Designing a minibinder against a Poribacteria AIG2-like protein

Target sequence: MQYFAYGSNMNVSQTQQRCPGITRIGTYQLKGFRLIFNYHADIVPAEACIVHGGLWNITEDHEIALDMYEGYPTYYGKYYEDEVMFYRMRDASEDLVPPSKWYLQIVIQGYKDFGLTQDDFEESLGVQQLGLTQTDLEERLGVSMDELARLFSRVTTSPVYR

Starting binder sequence: DDSDEEELRKVARKLNPLLIDIHRYARMLPDMEFFRDYLKKNGDRDELDEFLEEGEEEMKEIERQYRKAKRDFEKVYREYIRLRRKLRERR

Predicted starting complex, target first:
Amino acid sequence: MQYFAYGSNMNVSQTQQRCPGITRIGTYQLKGFRLIFNYHADIVPAEACIVHGGLWNITEDHEIALDMYEGYPTYYGKYYEDEVMFYRMRDASEDLVPPSKWYLQIVIQGYKDFGLTQDDFEESLGVQQLGLTQTDLEERLGVSMDELARLFSRVTTSPVYR
Amino acid sequence: DDSDEEELRKVARKLNPLLIDIHRYARMLPDMEFFRDYLKKNGDRDELDEFLEEGEEEMKEIERQYRKAKRDFEKVYREYIRLRRKLRERR
């Protein structure tokens, strides 16, 4: 089964620990959605938007592990488009809540693990499509744009696979 | 009576948000534990030191909020069960 990750499960090291033997397929773009943060990453319908993320090939055992991590079916539900499975929060709040800076760093390292850029991350958030200001983006992320740029520009050794 | 049924519905609507909070806080701790271990292996000393100073305090606060959400859920759940039983006995 194909699984689309747009949050912390883009982090290859974390996902391989949770899902031993998982197979990375590559980058993927989910059309008609935009990325938000409500403590954790979520995606909501948004015409003319896309979400960048990572595509994994998963087994039933992998899906069970992911379900436990996601708090399925209470915290996140499952959705399918073109036979690609992804999680969305079941109770998507209109109140946006910035992630912890530690969780955000996991997500950003996940983008970097898939070769995605800060521009890709901002596109996922709908910055251009919604006309978000720098202040809007900083409030949604809980970090300054300088901090965000530093997180993407850091040179870190990331285990891609074991 | 209709007022008891309305009160049951009001109490029932409080349960799901509290359960969501429980899951939210429960998930936040493993993410932070993972990130600490990741920094020990792959990060520099300054990043790890920042986590040890600030992240561990944040983890303690998250655990406190987790315990509070569980207590609040249990309180509301007991009231829900009480009202449901009361309505069944009236029939």

The target was a gamma-glutamylcyclotransferase AIG2-like domain-containing protein from a Poribacteria bacterium. Its site combined aromatic residues (Tyr39, Tyr69, Tyr75, Tyr76, Trp102), a polar stretch (Ser13, Gln14, Gln17) and charged groups (Arg18, Glu70, Lys101, Arg154). The 91-residue binder laid its first helix across most of this surface, while its second helix met the target's Lys101, Trp102 and Arg154.

However plausible they seem, all structures and binding effects here were computed, not measured. Each candidate was made from the baseline, the best design up to that point, and compared with it. Mutations always refer to the binder.

Candidate 1. Together, p.Glu50Lys and p.Glu58Gln were predicted to diminish binding. In the binder's second helix, Glu50 had formed a salt bridge with target Lys101 and rested against Trp102; the lysine instead put two positive charges close together. Gln58 only grazed target Trp102, to which the glutamate had hydrogen-bonded, and binder Asp31 lost its bond to target Gln14. Charge repulsion was a likely cause, though this pair could not separate the two mutations.

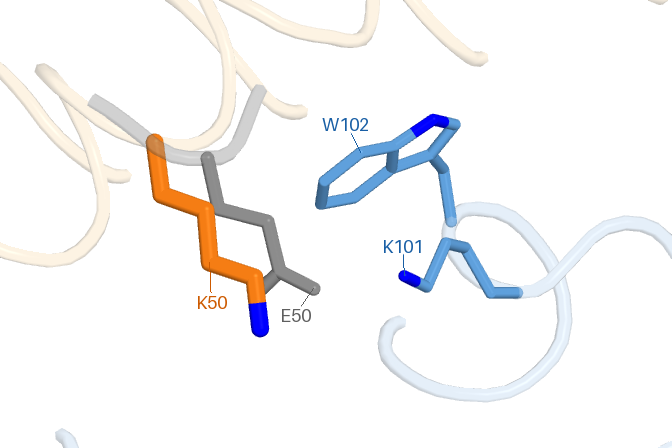
Close-up of p.Glu50Lys, with the old side chain in gray, the new one in orange and target residues Lys101 and Trp102 in blue. The close-ups each come from a single predicted structure, whose polar contacts are dashed; some don't hold up in repeat predictions, and the text doesn't count them.

Candidate 2. The pair p.Phe34Tyr and p.Phe51Ile was computed to be strongly unfavorable. Phe34, in the first helix, had lain against target Ser13, Gln14 and Gln17, and Phe51, in the second, against target Trp102. The mutant could not be placed reliably on the target, so there were no new contacts to interpret, and neither the added hydroxyl nor the lost ring could be singled out.

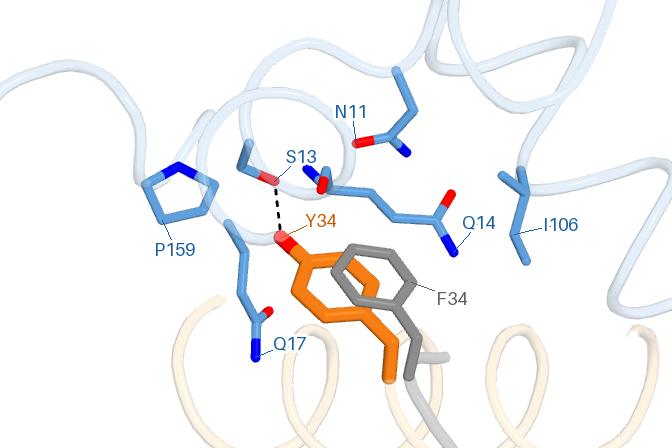
Position 34 with p.Phe34Tyr, near target Asn11, Ser13, Gln14 and Gln17.

Candidate 3. A single mutation, p.Phe35Leu, was predicted to boost binding. Leucine kept the ring's contacts with target Trp102, Gln105 and Ile106. Nearby in the first helix, Met28 now reached target Tyr103, Asp31 reached Ile106 and Tyr38 reached Ser13. The smaller hydrophobic side chain may have let the helix settle closer. This candidate became the baseline.

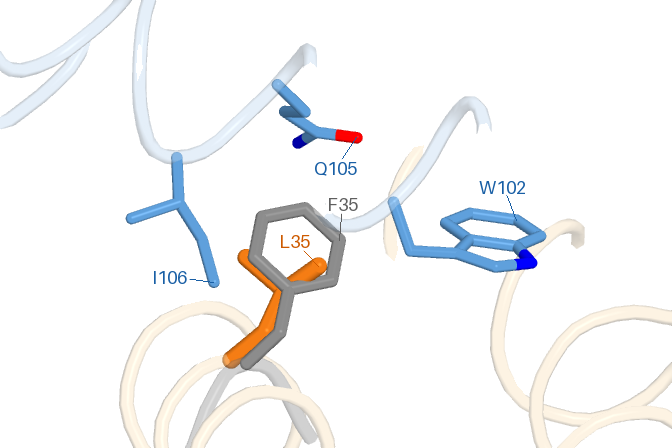
The p.Phe35Leu mutation beside target Trp102, Gln105 and Ile106.

Candidate 4. Combining p.Phe34Trp with p.Tyr38Arg was computed to be favorable. Trp34 retained contact with target Asn11, Ser13 and Gln14, extended to Ile106 and hydrogen-bonded to Gln17. An indole offers both a broad face and an NH donor, which plausibly suited this partly polar patch. Arg38 only brushed target Ser13, where the tyrosine had made fuller contact. Binder Asp31 gained a salt bridge with target Arg18, while Leu35 lost touch with Ile106. Both mutations were carried forward, their separate contributions unknown.

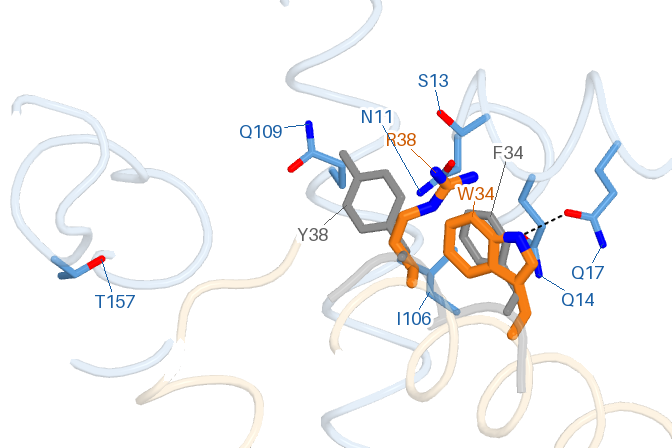
Both p.Phe34Trp and p.Tyr38Arg, shown with target Ser13, Gln14, Gln17 and Ile106.

Candidate 5. Introducing p.Arg24Leu and p.Glu50Arg was predicted to diminish binding sharply. Leu24 still lay against target Tyr39 and Tyr75, as the arginine had, but Arg50 gave up the salt bridge to target Lys101 and scarcely met Trp102. Binder Met28 also lost target Ser100 and Tyr103, and Glu58 lost a hydrogen bond to Ser100. As in candidate 1, a positive residue at 50 accompanied a setback, suggesting that Lys101 preferred an acidic partner, though Leu24 may have contributed.

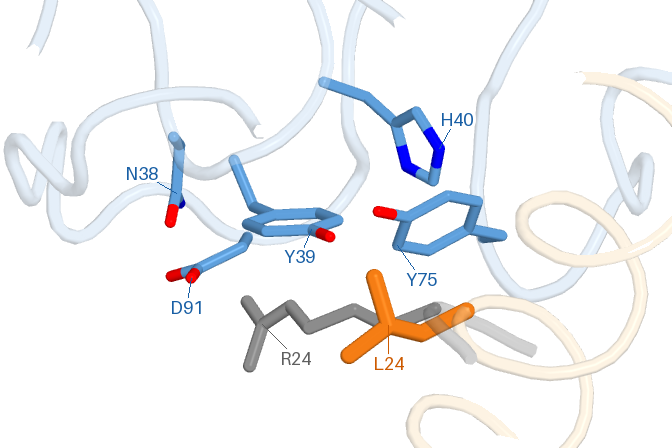
The p.Arg24Leu mutation near target Asn38, Tyr39 and Tyr75.

Candidate 6. On its own, p.Phe51Tyr was computed to be unfavorable. Either ring sat against target Trp102, but with tyrosine, binder Met28 lost contact with target Ser100. The hydroxyl gained no hydrogen bond to the target and may have been awkward in a hydrophobic setting.

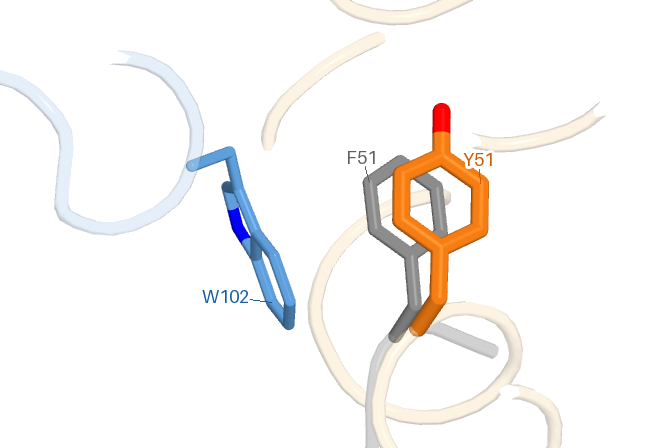
The p.Phe51Tyr mutation next to target Trp102.

Candidate 7. The conservative swap p.Ile62Leu was predicted to diminish binding. Both side chains, in the second helix, only skimmed target Tyr39, while binder Met28 lost contact with target His40. The altered branching might have disturbed the support behind the first helix, but the contacts offered little explanation.

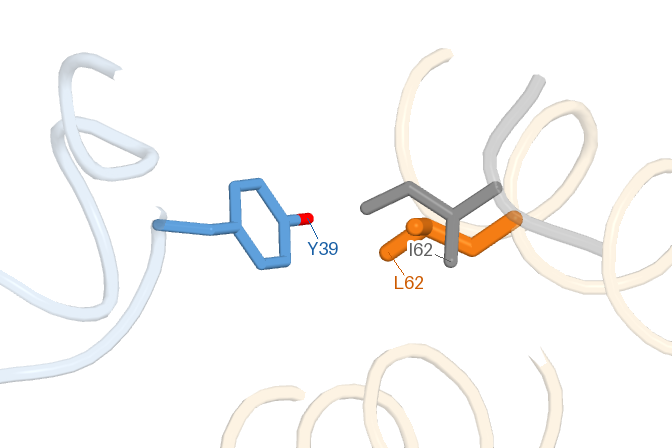
The p.Ile62Leu mutation and target Tyr39.

Candidate 8. A large drop in binding was predicted for p.Arg24Pro with p.Met28Trp. Arg24 had contacted target Tyr39 and Tyr75, and Met28 had fitted among target Tyr39, His40, Ser100 and Tyr103. No dependable bound arrangement emerged for the mutant. Proline lacks the backbone NH that a helix uses for hydrogen bonding, and tryptophan could have crowded the space that flexible methionine filled; either might have been responsible.

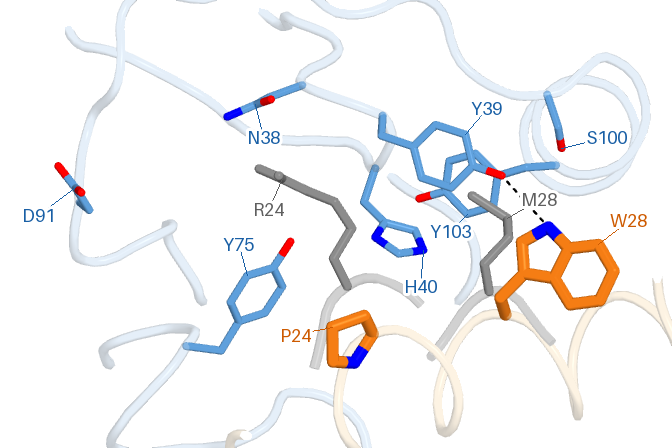
Both p.Arg24Pro and p.Met28Trp among target Tyr39, His40, Tyr75 and Tyr103.

Candidate 9. The first-helix mutations p.Ile20Ser and p.Pro30Glu were predicted to boost binding. Ile20 had leaned on target Tyr75, whereas the smaller serine met Thr74. Pro30 had made no lasting target contact, but Glu30 formed a salt bridge with target Arg18 and lay against Tyr69; removing proline may also have steadied the helix. Binder Arg24 gained hydrogen bonds to target Tyr75 and the Asn38 backbone, and Arg27 gained one to Tyr103. In exchange, binder His23, Arg24 and Arg27 lost packing with target Thr74, Tyr39 and Tyr75, respectively. The pair entered the baseline with the credit undivided.

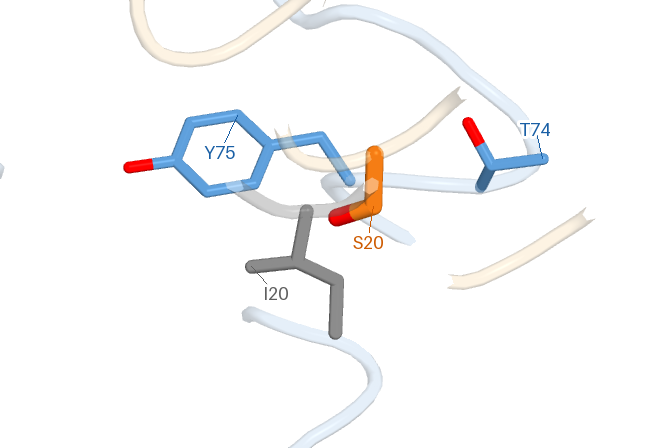
The p.Ile20Ser mutation beside target Thr74 and Tyr75.

Candidate 10. With p.Arg24Met and p.Lys40Ser, predicted binding was essentially unchanged. Met24 stayed against target Tyr75 but could not reproduce the arginine's hydrogen bonds, and binder Ser20 slipped from target Thr74. Binder position 40 had no steady target partner before or after. The Arg24 bonds therefore seemed dispensable, unless Ser40 compensated. The baseline stood.

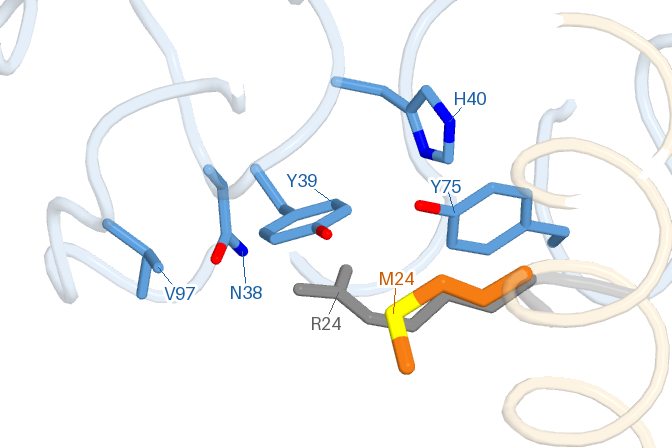
The p.Arg24Met mutation near target Asn38, Tyr39 and Tyr75.

Candidate 11. The mutation p.Ala26Gly was computed to be unfavorable. Neither residue consistently touched the target, although binder Ser20 lost contact with target Thr74. Glycine favors a helix much less than alanine does, so it may have loosened the segment presenting the neighboring Arg27.

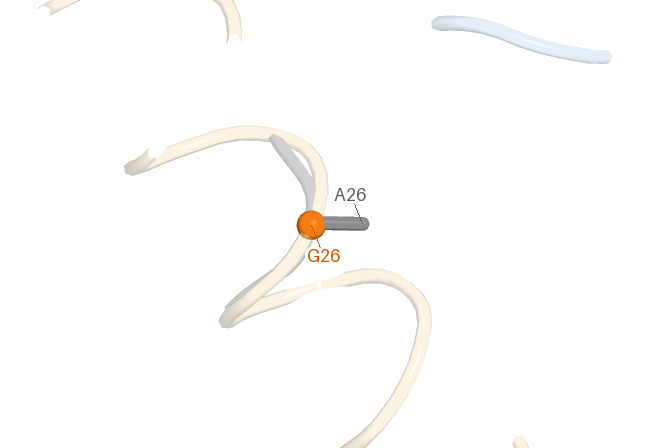
Close-up of p.Ala26Gly, with no target residue near enough to be drawn.

Candidate 12. Pairing p.Arg24Met with p.Asp44Val was predicted to diminish binding. Met24 again kept contact with target Tyr75 without the hydrogen bonds, and loop position 44 made no persistent target contact in either form. The first helix gained interactions with target Asn11, Thr74 and Tyr76, but in the second, Glu47 lost packing with target Arg154 and Glu50 lost both Lys101 and Trp102. Since Met24 had been tolerated in candidate 10, the loop mutation was the likelier cause.

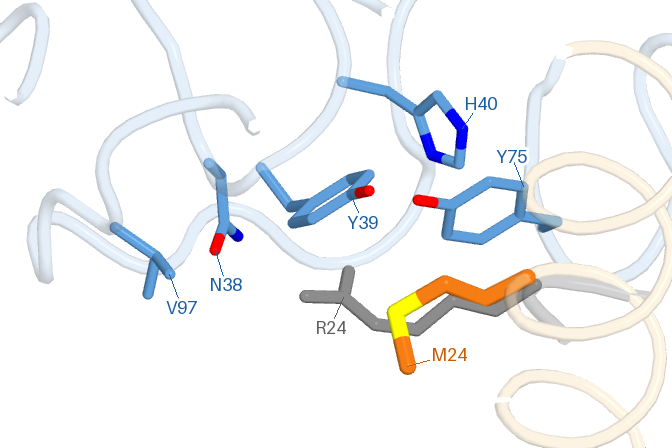
Position 24 with p.Arg24Met, shown with target Asn38, His40 and Tyr75.

Candidate 13. The second-helix pair p.Asp49Gln and p.Gly55Leu was computed to be unfavorable. Position 49 stayed clear of the target. Leu55 pressed against target Trp102, which glycine had hardly reached, and binder Glu58 added packing there too. Binder Arg27 gained a bond to target Tyr76, but Ser20 lost Thr74 and Arg24 lost its hydrogen bonds. Added bulk may have shifted the binder, though the role of Gln49 was unresolved.

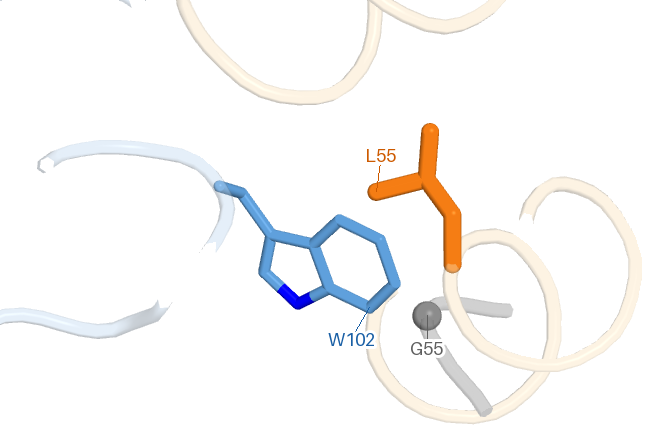
The p.Gly55Leu mutation next to target Trp102.

Candidate 14. Tested alone, p.Asp44Val was predicted to diminish binding. Neither side chain held a target contact. Binder Glu47 again lost packing with target Arg154, and Arg24 lost its hydrogen bonds, while new contacts appeared with target Tyr76, Trp102 and Ile106. Aspartate often stabilizes turns and helix starts, so valine may have distorted the link between the helices. This supported the reading of candidate 12.

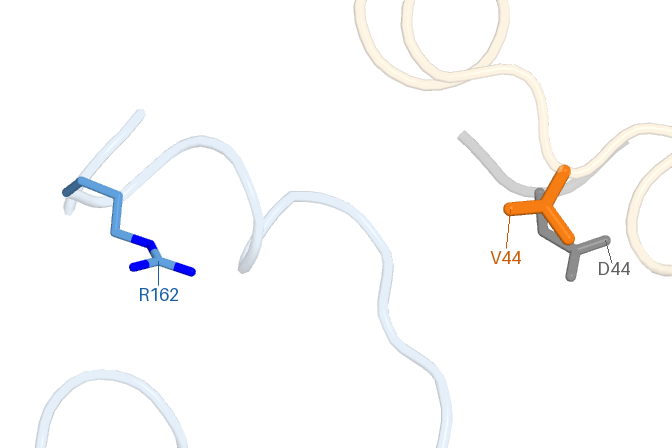
The p.Asp44Val mutation and target Arg162.

Candidate 15. The mutation p.Arg27Phe was computed to be highly unfavorable. From the first helix, Arg27 had hydrogen-bonded to target Ser8, Tyr69 and Tyr103 and formed a salt bridge with Glu70. Phenylalanine occupied much the same aromatic pocket, touching target His40, Tyr69, Glu70, Tyr75 and Tyr103, but supplied neither charge nor donors. Binder Arg24 lost its hydrogen bonds as well. Filling this pocket apparently could not substitute for satisfying its polar groups.

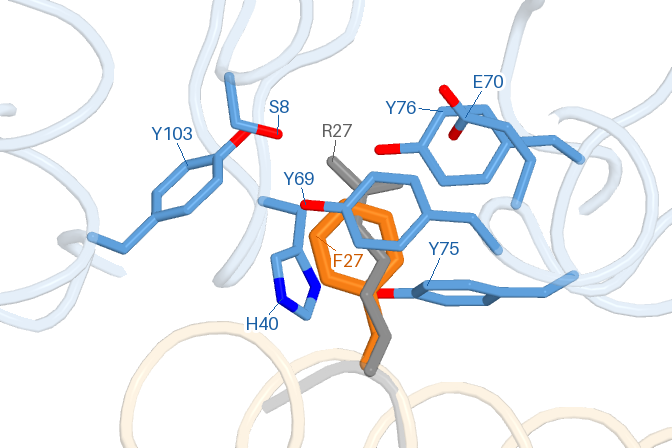
The p.Arg27Phe mutation among target Ser8, His40, Tyr69, Glu70 and Tyr103.

Candidate 16. By itself, p.Glu58Gln left predicted binding about the same. Glutamine preserved the hydrogen bond to target Trp102, though binder Met28 lost contact with target His40. An acceptor seemed sufficient here, with or without charge. That pointed toward p.Glu50Lys as the problem in candidate 1, albeit on a different baseline. Glu58 was retained.

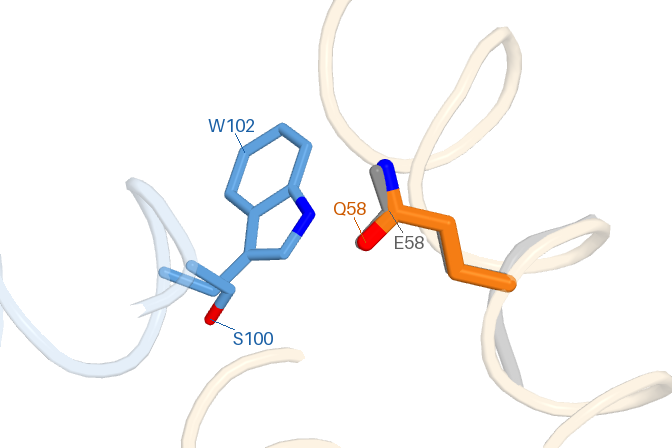
The p.Glu58Gln mutation beside target Ser100 and Trp102.

Candidate 17. Binding was predicted to diminish with p.Gly55Ile. Like leucine in candidate 13, isoleucine made fuller contact with target Trp102 than glycine had. The same exchange followed: binder Arg27 gained a bond to target Tyr76, while Ser20 lost Thr74 and Arg24 lost its hydrogen bonds. With no accompanying mutation, this strengthened the inference that bulk at 55 displaced the binder.

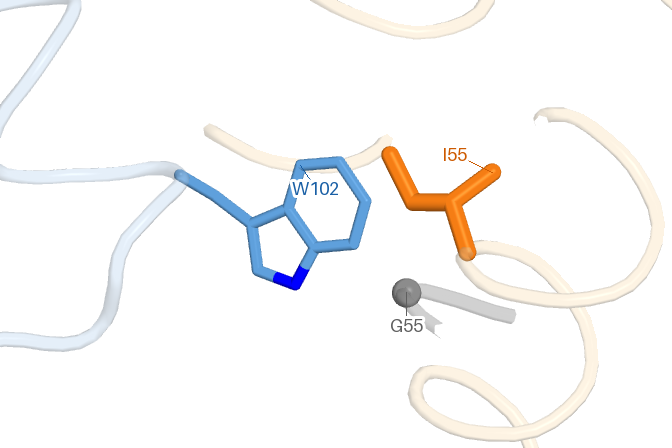
The p.Gly55Ile mutation against target Trp102.

The best design overall was candidate 9, carrying p.Ile20Ser, p.Pro30Glu, p.Phe34Trp, p.Phe35Leu and p.Tyr38Arg. It was predicted to bind far better than the starting design, and its interface was modelled with confidence.

Final binder sequence: DDSDEEELRKVARKLNPLLSDIHRYARMLEDMEWLRDRLKKNGDRDELDEFLEEGEEEMKEIERQYRKAKRDFEKVYREYIRLRRKLRERR

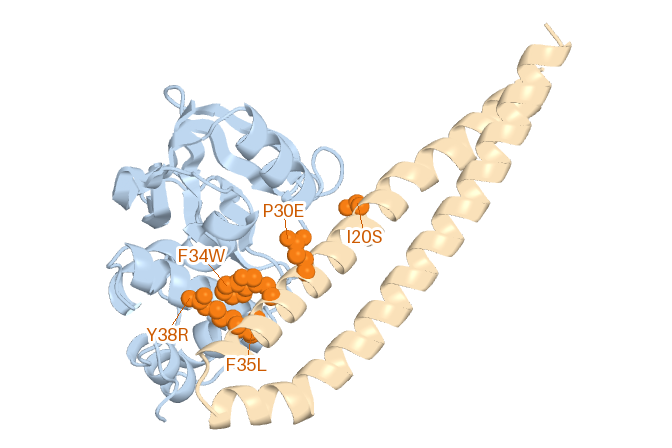
The final complex, with the target in pale blue, the binder in pale orange and side chains that differ from the start as orange spheres.

For this target, the predictions favored a first helix anchored by Arg27, whose charge and donors matched target Glu70 and the surrounding hydroxyls. Acidic residues at 30 and 31 engaged target Arg18, Gln14 and Tyr69. Leucine was preferred to phenylalanine at 35, beside target Trp102. Trp34, Arg38 and Ser20 belonged to favorable pairs, so their individual value was less certain. Met28 lay against target Tyr39 and His40, while position 24 appeared to accept arginine or methionine.

On the second helix, the predictions favored keeping acids at 47, 50 and 54 opposite target Arg154 and Lys101, with Phe51 and a hydrogen-bond acceptor at 58 meeting target Trp102. They argued against a positive charge at 50, a nonpolar ring at 27, tyrosine at 51, bulk at 55 and probably proline at 24. Residues with little or no target contact mattered too, so Ala26, Asp44 and Ile62 were best left in place.